# Substitutions in a minibinder against Enterococcus faecalis methionine–tRNA ligase

The target was the tRNA-binding domain of methionine–tRNA ligase from Enterococcus faecalis.

Target sequence: DFDKVELKVAEVIDCKKVKGADKLLQFRLDAGDENHRQILSGIAEFYPDPAALIGKKVVIVANLKPRKMRGQISQGMILSAESPEGKLQIVEAPKEMPNGAGIA

Starting binder sequence: GEEEEEEENEEFFAAMESLAAQISVREFLSLMRRPGELKKLLRREVRKQGGLSERAFNRIFDENLQ

In silico complex, binder last:
Amino acid sequence: DFDKVELKVAEVIDCKKVKGADKLLQFRLDAGDENHRQILSGIAEFYPDPAALIGKKVVIVANLKPRKMRGQISQGMILSAESPEGKLQIVEAPKEMPNGAGIA
Amino acid sequence: GEEEEEEENEEFFAAMESLAAQISVREFLSLMRRPGELKKLLRREVRKQGGLSERAFNRIFDENLQ
């Protein structure tokens, strides 16, 4: 069973489009773990310059079961918010929050 | 095959991202602890986005969120 969702602050270390998948971005993230993690997210249409996300602090669902997409493993989900106009934006944490900080 | 399953994962989790983006964090956390309610709302979102087959939706939900 999935008893508790873990939300964490993570720093975007790298972000690029997935080859052959128009809608996917590949995130490499520092979520405070020993190793960086990878998350794939279907938000490419909202971020045509994914490199601009590098260095931002984002919020992830950290305890999803790993799954494969387009030959890559995704280990979580990036949280976004939808504006009243229907525009999607990634939820960001302040830059001074440490990587791996929990969100309650 | 494997490529079809990966595309199905992509579609499923895109719908989940979209659902999560439309509600508060508190509401999302609550739904994640109530899989019956989450499944109902997520199925509606999948259908809006062009629809994963019901069989694939159920399989992926049960494997990942049940």

All structures, and every judgment of whether a substitution strengthened, weakened or maintained binding, came from computation rather than measurement.

## Trial 1: E6K and Q22E

With E6K and Q22E, predicted affinity fell sharply. The variant could not be placed reliably on the target. In the binder's first helix, E6 had formed a salt bridge with target K68 and hydrogen bonds to the backbone of R70 and G71, whereas Q22 had only grazed target E82. Both substitutions probably brought like charges together.

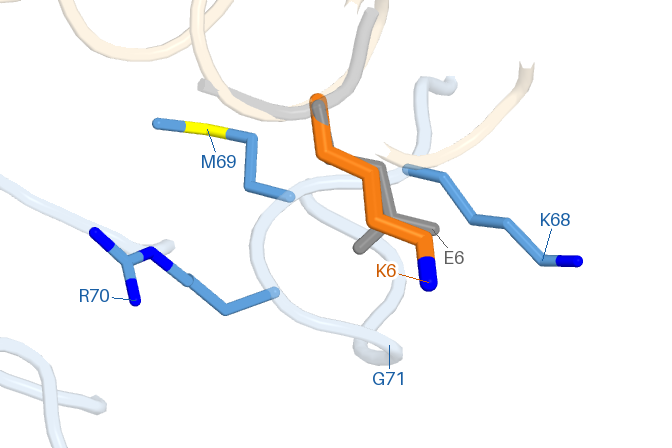
E6K beside target K68, M69, R70 and G71, with the old side chain gray, the new one orange and target residues blue. Dashes in these pictures mark polar contacts in a single prediction; some don't hold up in repeat predictions, and the text doesn't count them.

## Trial 2: S18R and Q66S

Predicted affinity rose with S18R and Q66S, and this variant became the running best. In helix 1, S18 had made no lasting contact, but the longer, positive arginine reached target E82. That salt bridge was the likelier cause, since binder position 66 only brushed target D1 before and after. The gain came despite lost packing at binder M16, F28 and L29.

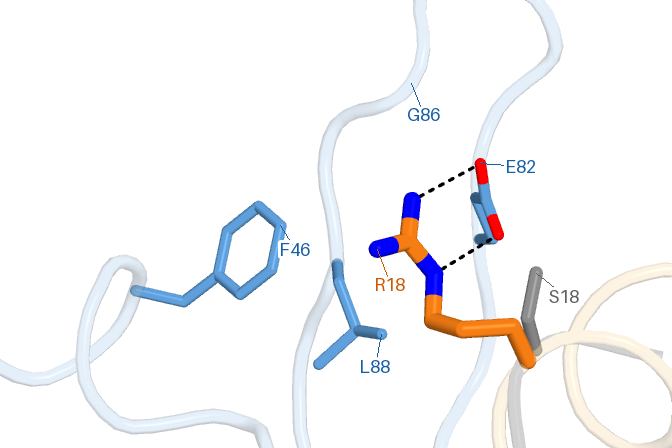
S18R with target F46, E82, G86 and L88.

## Trial 3: L29A and N64E

L29A with N64E lowered predicted affinity. In helix 2, alanine still met target V5, but offered less hydrophobic surface than leucine, a plausible cost. Position 64, in helix 4, stayed at the fringe of the interface near target K65.

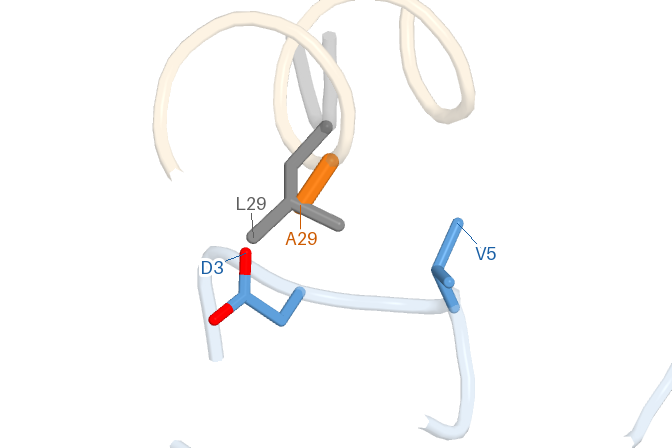
L29A with target D3 and V5.

## Trial 4: L29A, N64E and L65I

Combining L29A, N64E and L65I also left predicted affinity below the running best. Binder A29 again touched target V5, and binder E64 remained peripheral. The additional substitution removed the contact between binder L65 and target F2, perhaps because the β-branched isoleucine fitted less well.

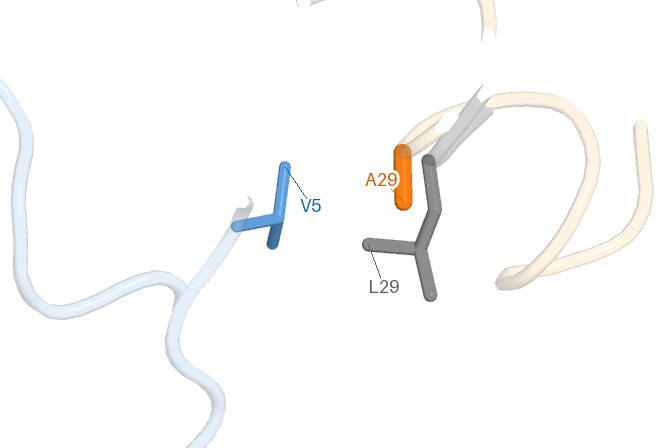
L29A next to target V5.

## Trial 5: E7D, E17Q and L65I

A large fall in predicted affinity followed E7D, E17Q and L65I. Binder D7 gained a salt bridge with target R70. Binder Q17 kept the glutamate's contacts with target S41 and M77, but exchanged a hydrogen bond to the G42 backbone for bonds to S80 and the I78 backbone. Glutamine's amide is a weaker acceptor than a carboxylate and may have suited this site less well. However, binder I65 and M32 also drew away from target F2, so the cause was not isolated.

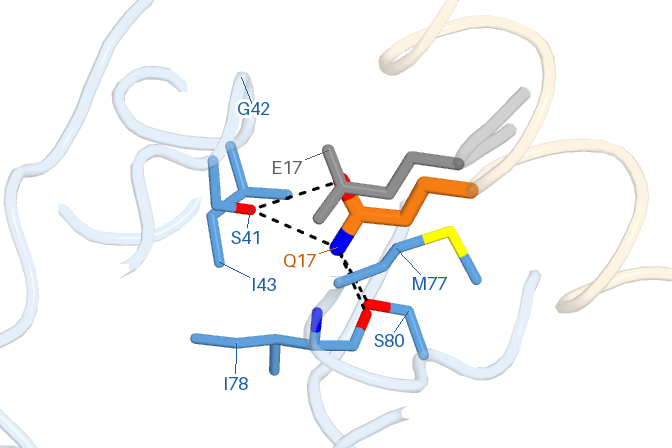
E17Q among target S41, G42, M77, I78 and S80.

## Trial 6: R18A and E37R

Predicted affinity fell with R18A and E37R. Alanine could not maintain the salt bridge to target E82, while position 37, in helix 3, engaged the target in neither form. This supported the inference that binder R18 was useful, particularly as packing regained by binder M16 and L29 did not compensate.

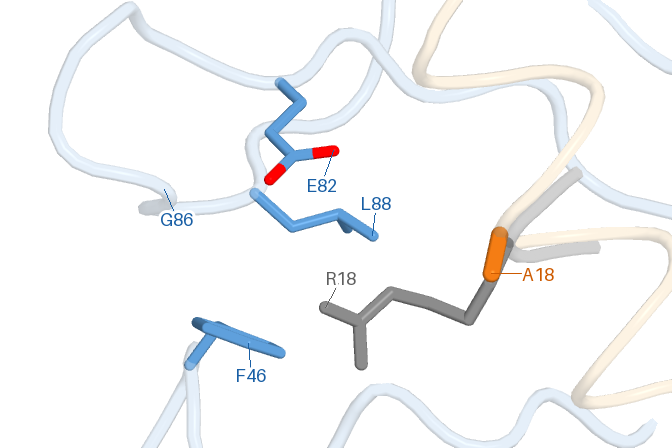
R18A with target F46, E82, G86 and L88.

## Trial 7: A20S and V25P

A20S and V25P left predicted affinity essentially unchanged, and the running best was retained. Binder S20, like the alanine, only skimmed target M77 and S80. In helix 2, V25 had lightly touched target L7, whereas proline rested against L79. Binder M16, A21 and F28 also gained packing, but the loss of the salt bridge from binder R18 to target E82 may have offset this.

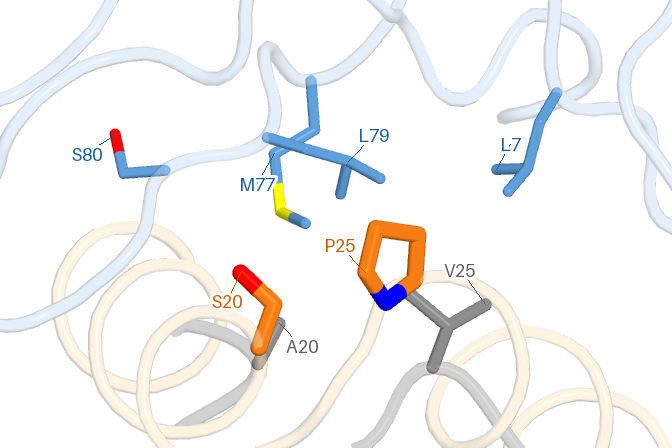
A20S and V25P with target L7, M77, L79 and S80.

## Trial 8: E10Q, F13G and A20Y

Together, E10Q, F13G and A20Y caused predicted affinity to fall steeply. No dependable binding arrangement emerged. Binder E10 had paired with target R70, and binder F13 had lain against target R67 and M69. Glutamine removed the charge, while glycine removed the ring and may have destabilized helix 1. Tyrosine could also have crowded the edge near target M77 and S80.

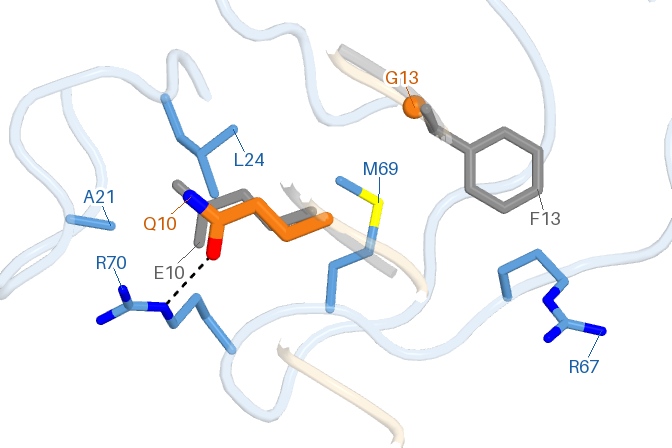
E10Q and F13G with target L24, R67, M69 and R70.

## Trial 9: E6N, M32V and N64Y

The variant carrying E6N, M32V and N64Y fell in predicted affinity. Binder N6 still hydrogen-bonded to the target backbone at R70 and G71, but being neutral, it lost the salt bridge to K68. Binder V32 preserved the methionine's contacts with target F2 and V5, and binder Y64 gained packing against target K65 and R67. The missing charge pair was a plausible, though unisolated, cause.

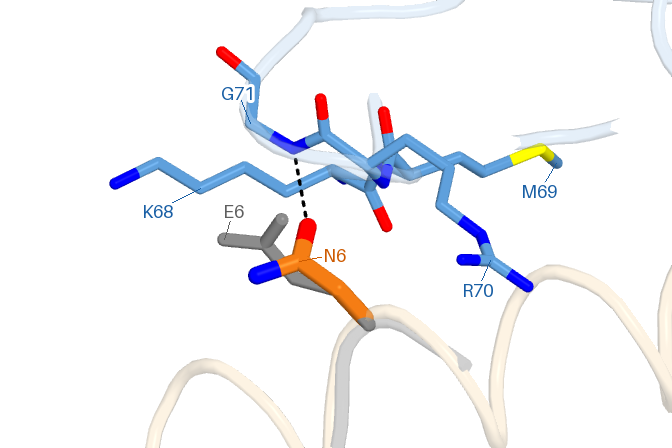
E6N with target K68, M69, R70 and G71.

## Trial 10: E7Y and E17W

Predicted affinity fell markedly with E7Y and E17W. The modelled placement of the binder became uncertain. Binder E7 had been only loosely associated with target R70, but binder E17 had hydrogen-bonded to target S41 and the G42 backbone. A bulky tryptophan, unable to accept those bonds, was the more likely problem.

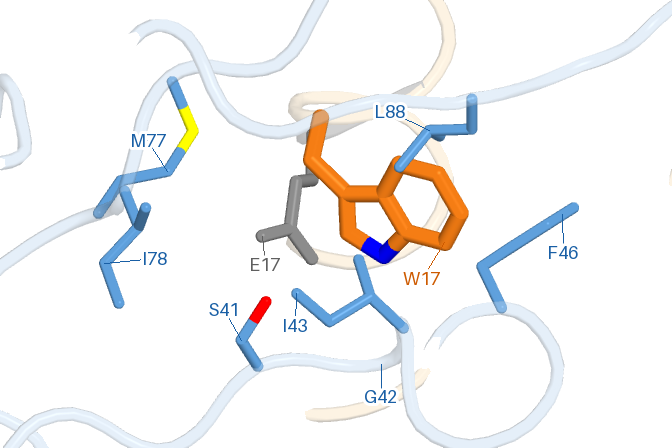
E17W among target S41, G42, F46, M77 and I78.

## Trial 11: V25P, L38F and Q49R

V25P, L38F and Q49R raised predicted affinity, and all were carried into the new running best. Proline, often tolerated near the start of a helix, again settled against target L79, and binder M16 regained target M77. Positions 38 and 49, in helix 3, made no persistent target contact before or after. Because V25P had brought no gain alongside A20S, the contacts did not fully explain the rise.

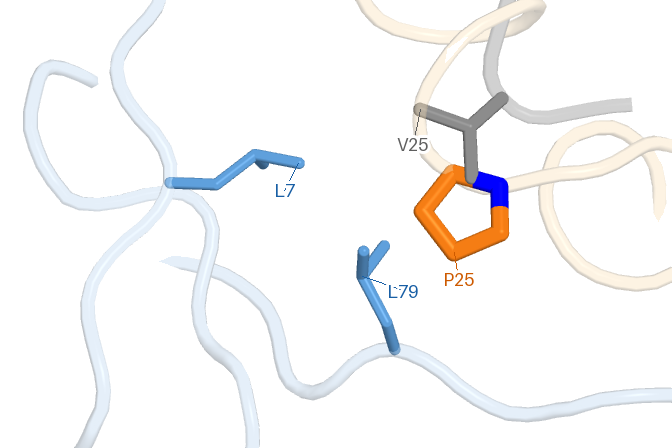
V25P with target L7 and L79.

## Trial 12: E2D and E6D

With E2D and E6D, predicted affinity fell. Both binder glutamates had formed salt bridges with target K68, and neither aspartate did, although D6 kept the hydrogen bonds to the target backbone at R70 and G71. Negative charge alone appeared insufficient without glutamate's extra reach.

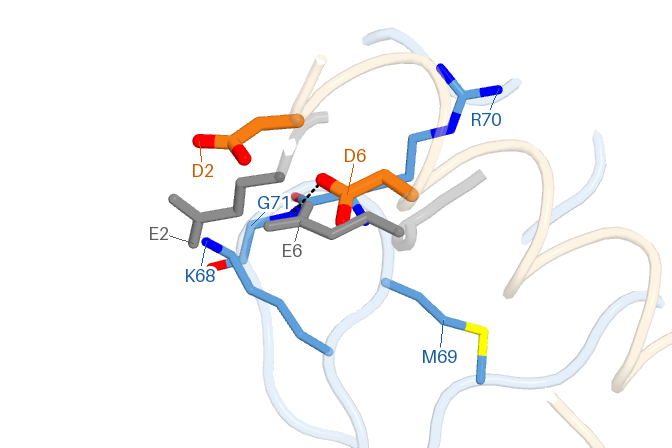
E6D and E2D with target K68, M69, R70 and G71.

## Trial 13: F13L and N64E

F13L and N64E produced a rise in predicted affinity and a new running best. Binder L13 kept contact with target M69 and exchanged R67 for M77, placing an aliphatic side chain against the methionines. Where N64 had only brushed target K65, E64 formed a salt bridge with R67, hydrogen-bonded to the D1 and K65 backbones, and nestled against F2, L64 and K65.

N64E had made no such network in trials 3 and 4. Removing the ring at binder position 13 may have freed target R67, although the backgrounds also differed elsewhere.

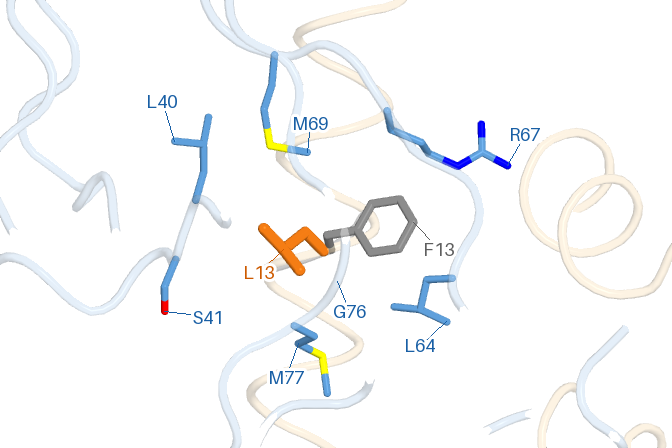
F13L with target L40, R67, M69 and M77.

## Trial 14: E2D and N9D

Predicted affinity fell substantially with E2D and N9D. Binder D2 again failed to reach target K68. Binder D9 gained a salt bridge with target R67, but lost the asparagine's contact with M69 and its hydrogen bond to the K68 backbone, which may have required an amide donor. Binder E6 also lost its salt bridge, and binder L13 parted from target M77, suggesting a wider disturbance of helix 1.

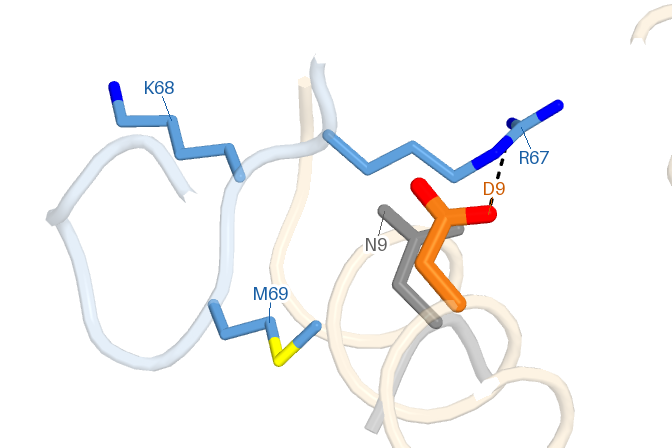
N9D with target R67, K68 and M69.

## Trial 15: M16H, A20N and L65V

M16H, A20N and L65V led to a steep fall in predicted affinity. The binder had no well-defined position on the target. Binder M16 had lain against target M77, with A20 just alongside, and binder L65 had contacted target F2. Polar replacements near M77 and a shorter side chain at F2 could each have weakened hydrophobic packing.

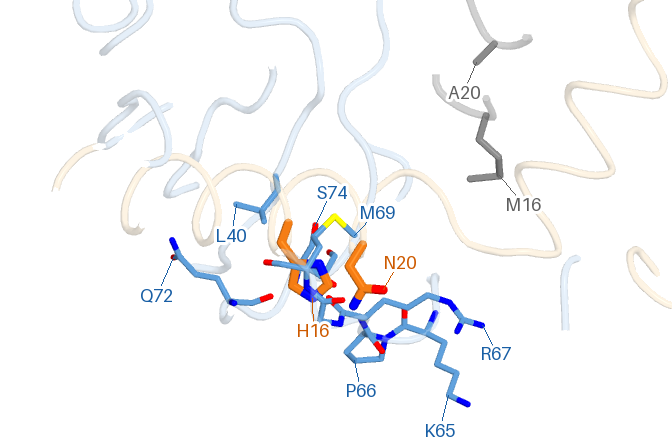
M16H and A20N, with the variant laid onto the earlier design's pose and target residues including L40, R67, K68 and M69.

## Trial 16: R18S, P25V and E64N

Restoring starting residues through R18S, P25V and E64N made predicted affinity fall sharply. Binder S18 lost the arginine's contacts with target E82, G86 and L88. Binder N64 kept backbone hydrogen bonds but lost the salt bridge to target R67. Since binder V25 still touched target L79, the lost charge pairs were the likelier explanation.

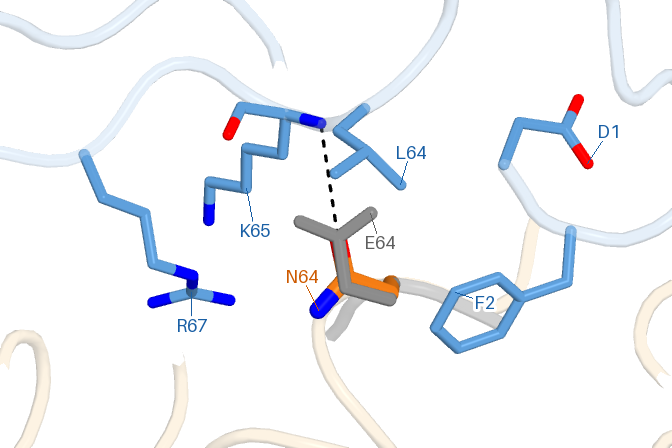
E64N with target D1, F2, L64, K65 and R67.

## The final design

The variant from trial 13 was the best overall, carrying F13L, S18R, V25P, L38F, Q49R, N64E and Q66S. Its predicted affinity was far above that of the starting design, and its interface was modelled with confidence.

Final binder sequence: GEEEEEEENEEFLAAMERLAAQISPREFLSLMRRPGEFKKLLRREVRKRGGLSERAFNRIFDEELS

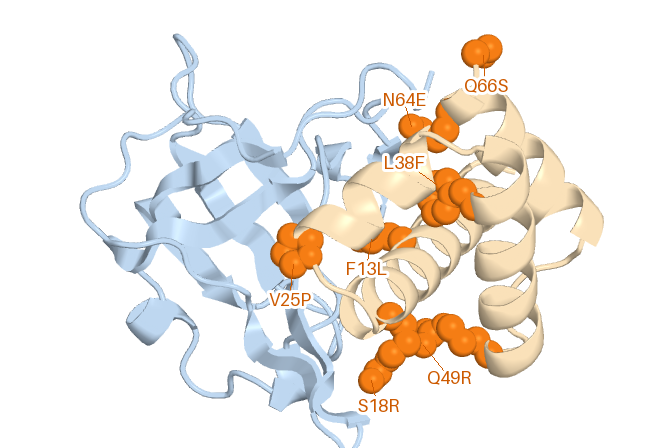
The final complex, with the target pale blue, the binder pale orange and side chains that differ from the start shown as orange spheres.

## What the predictions favored against this target

Along helix 1, the predictions favored glutamates at binder positions 2, 6 and 10 to meet target K68 and R70, and asparagine at 9 for the K68 backbone. They also favored binder E17 as a hydrogen-bond acceptor at target S41 and G42, and binder R18 opposite target E82. In helix 4, glutamate at 64 paired with target R67 in designs that also had leucine at 13.

The preferred hydrophobic contacts placed binder L13 and M16 against the target's M69 and M77 surface. Binder P25, F28, L29 and M32 covered the patch formed by target L79, V61, L7, V5 and F2, with binder L65 also against F2.

Most substitutions were tested in combination, so individual assignments remained inferences. The predictions argued against shortening, neutralizing or reversing the acids facing target K68, and against aspartate at binder position 9 or glutamine or tryptophan at 17. They also disfavored small residues at 18 and 29, glycine at 13, histidine at 16, and β-branched residues at 65.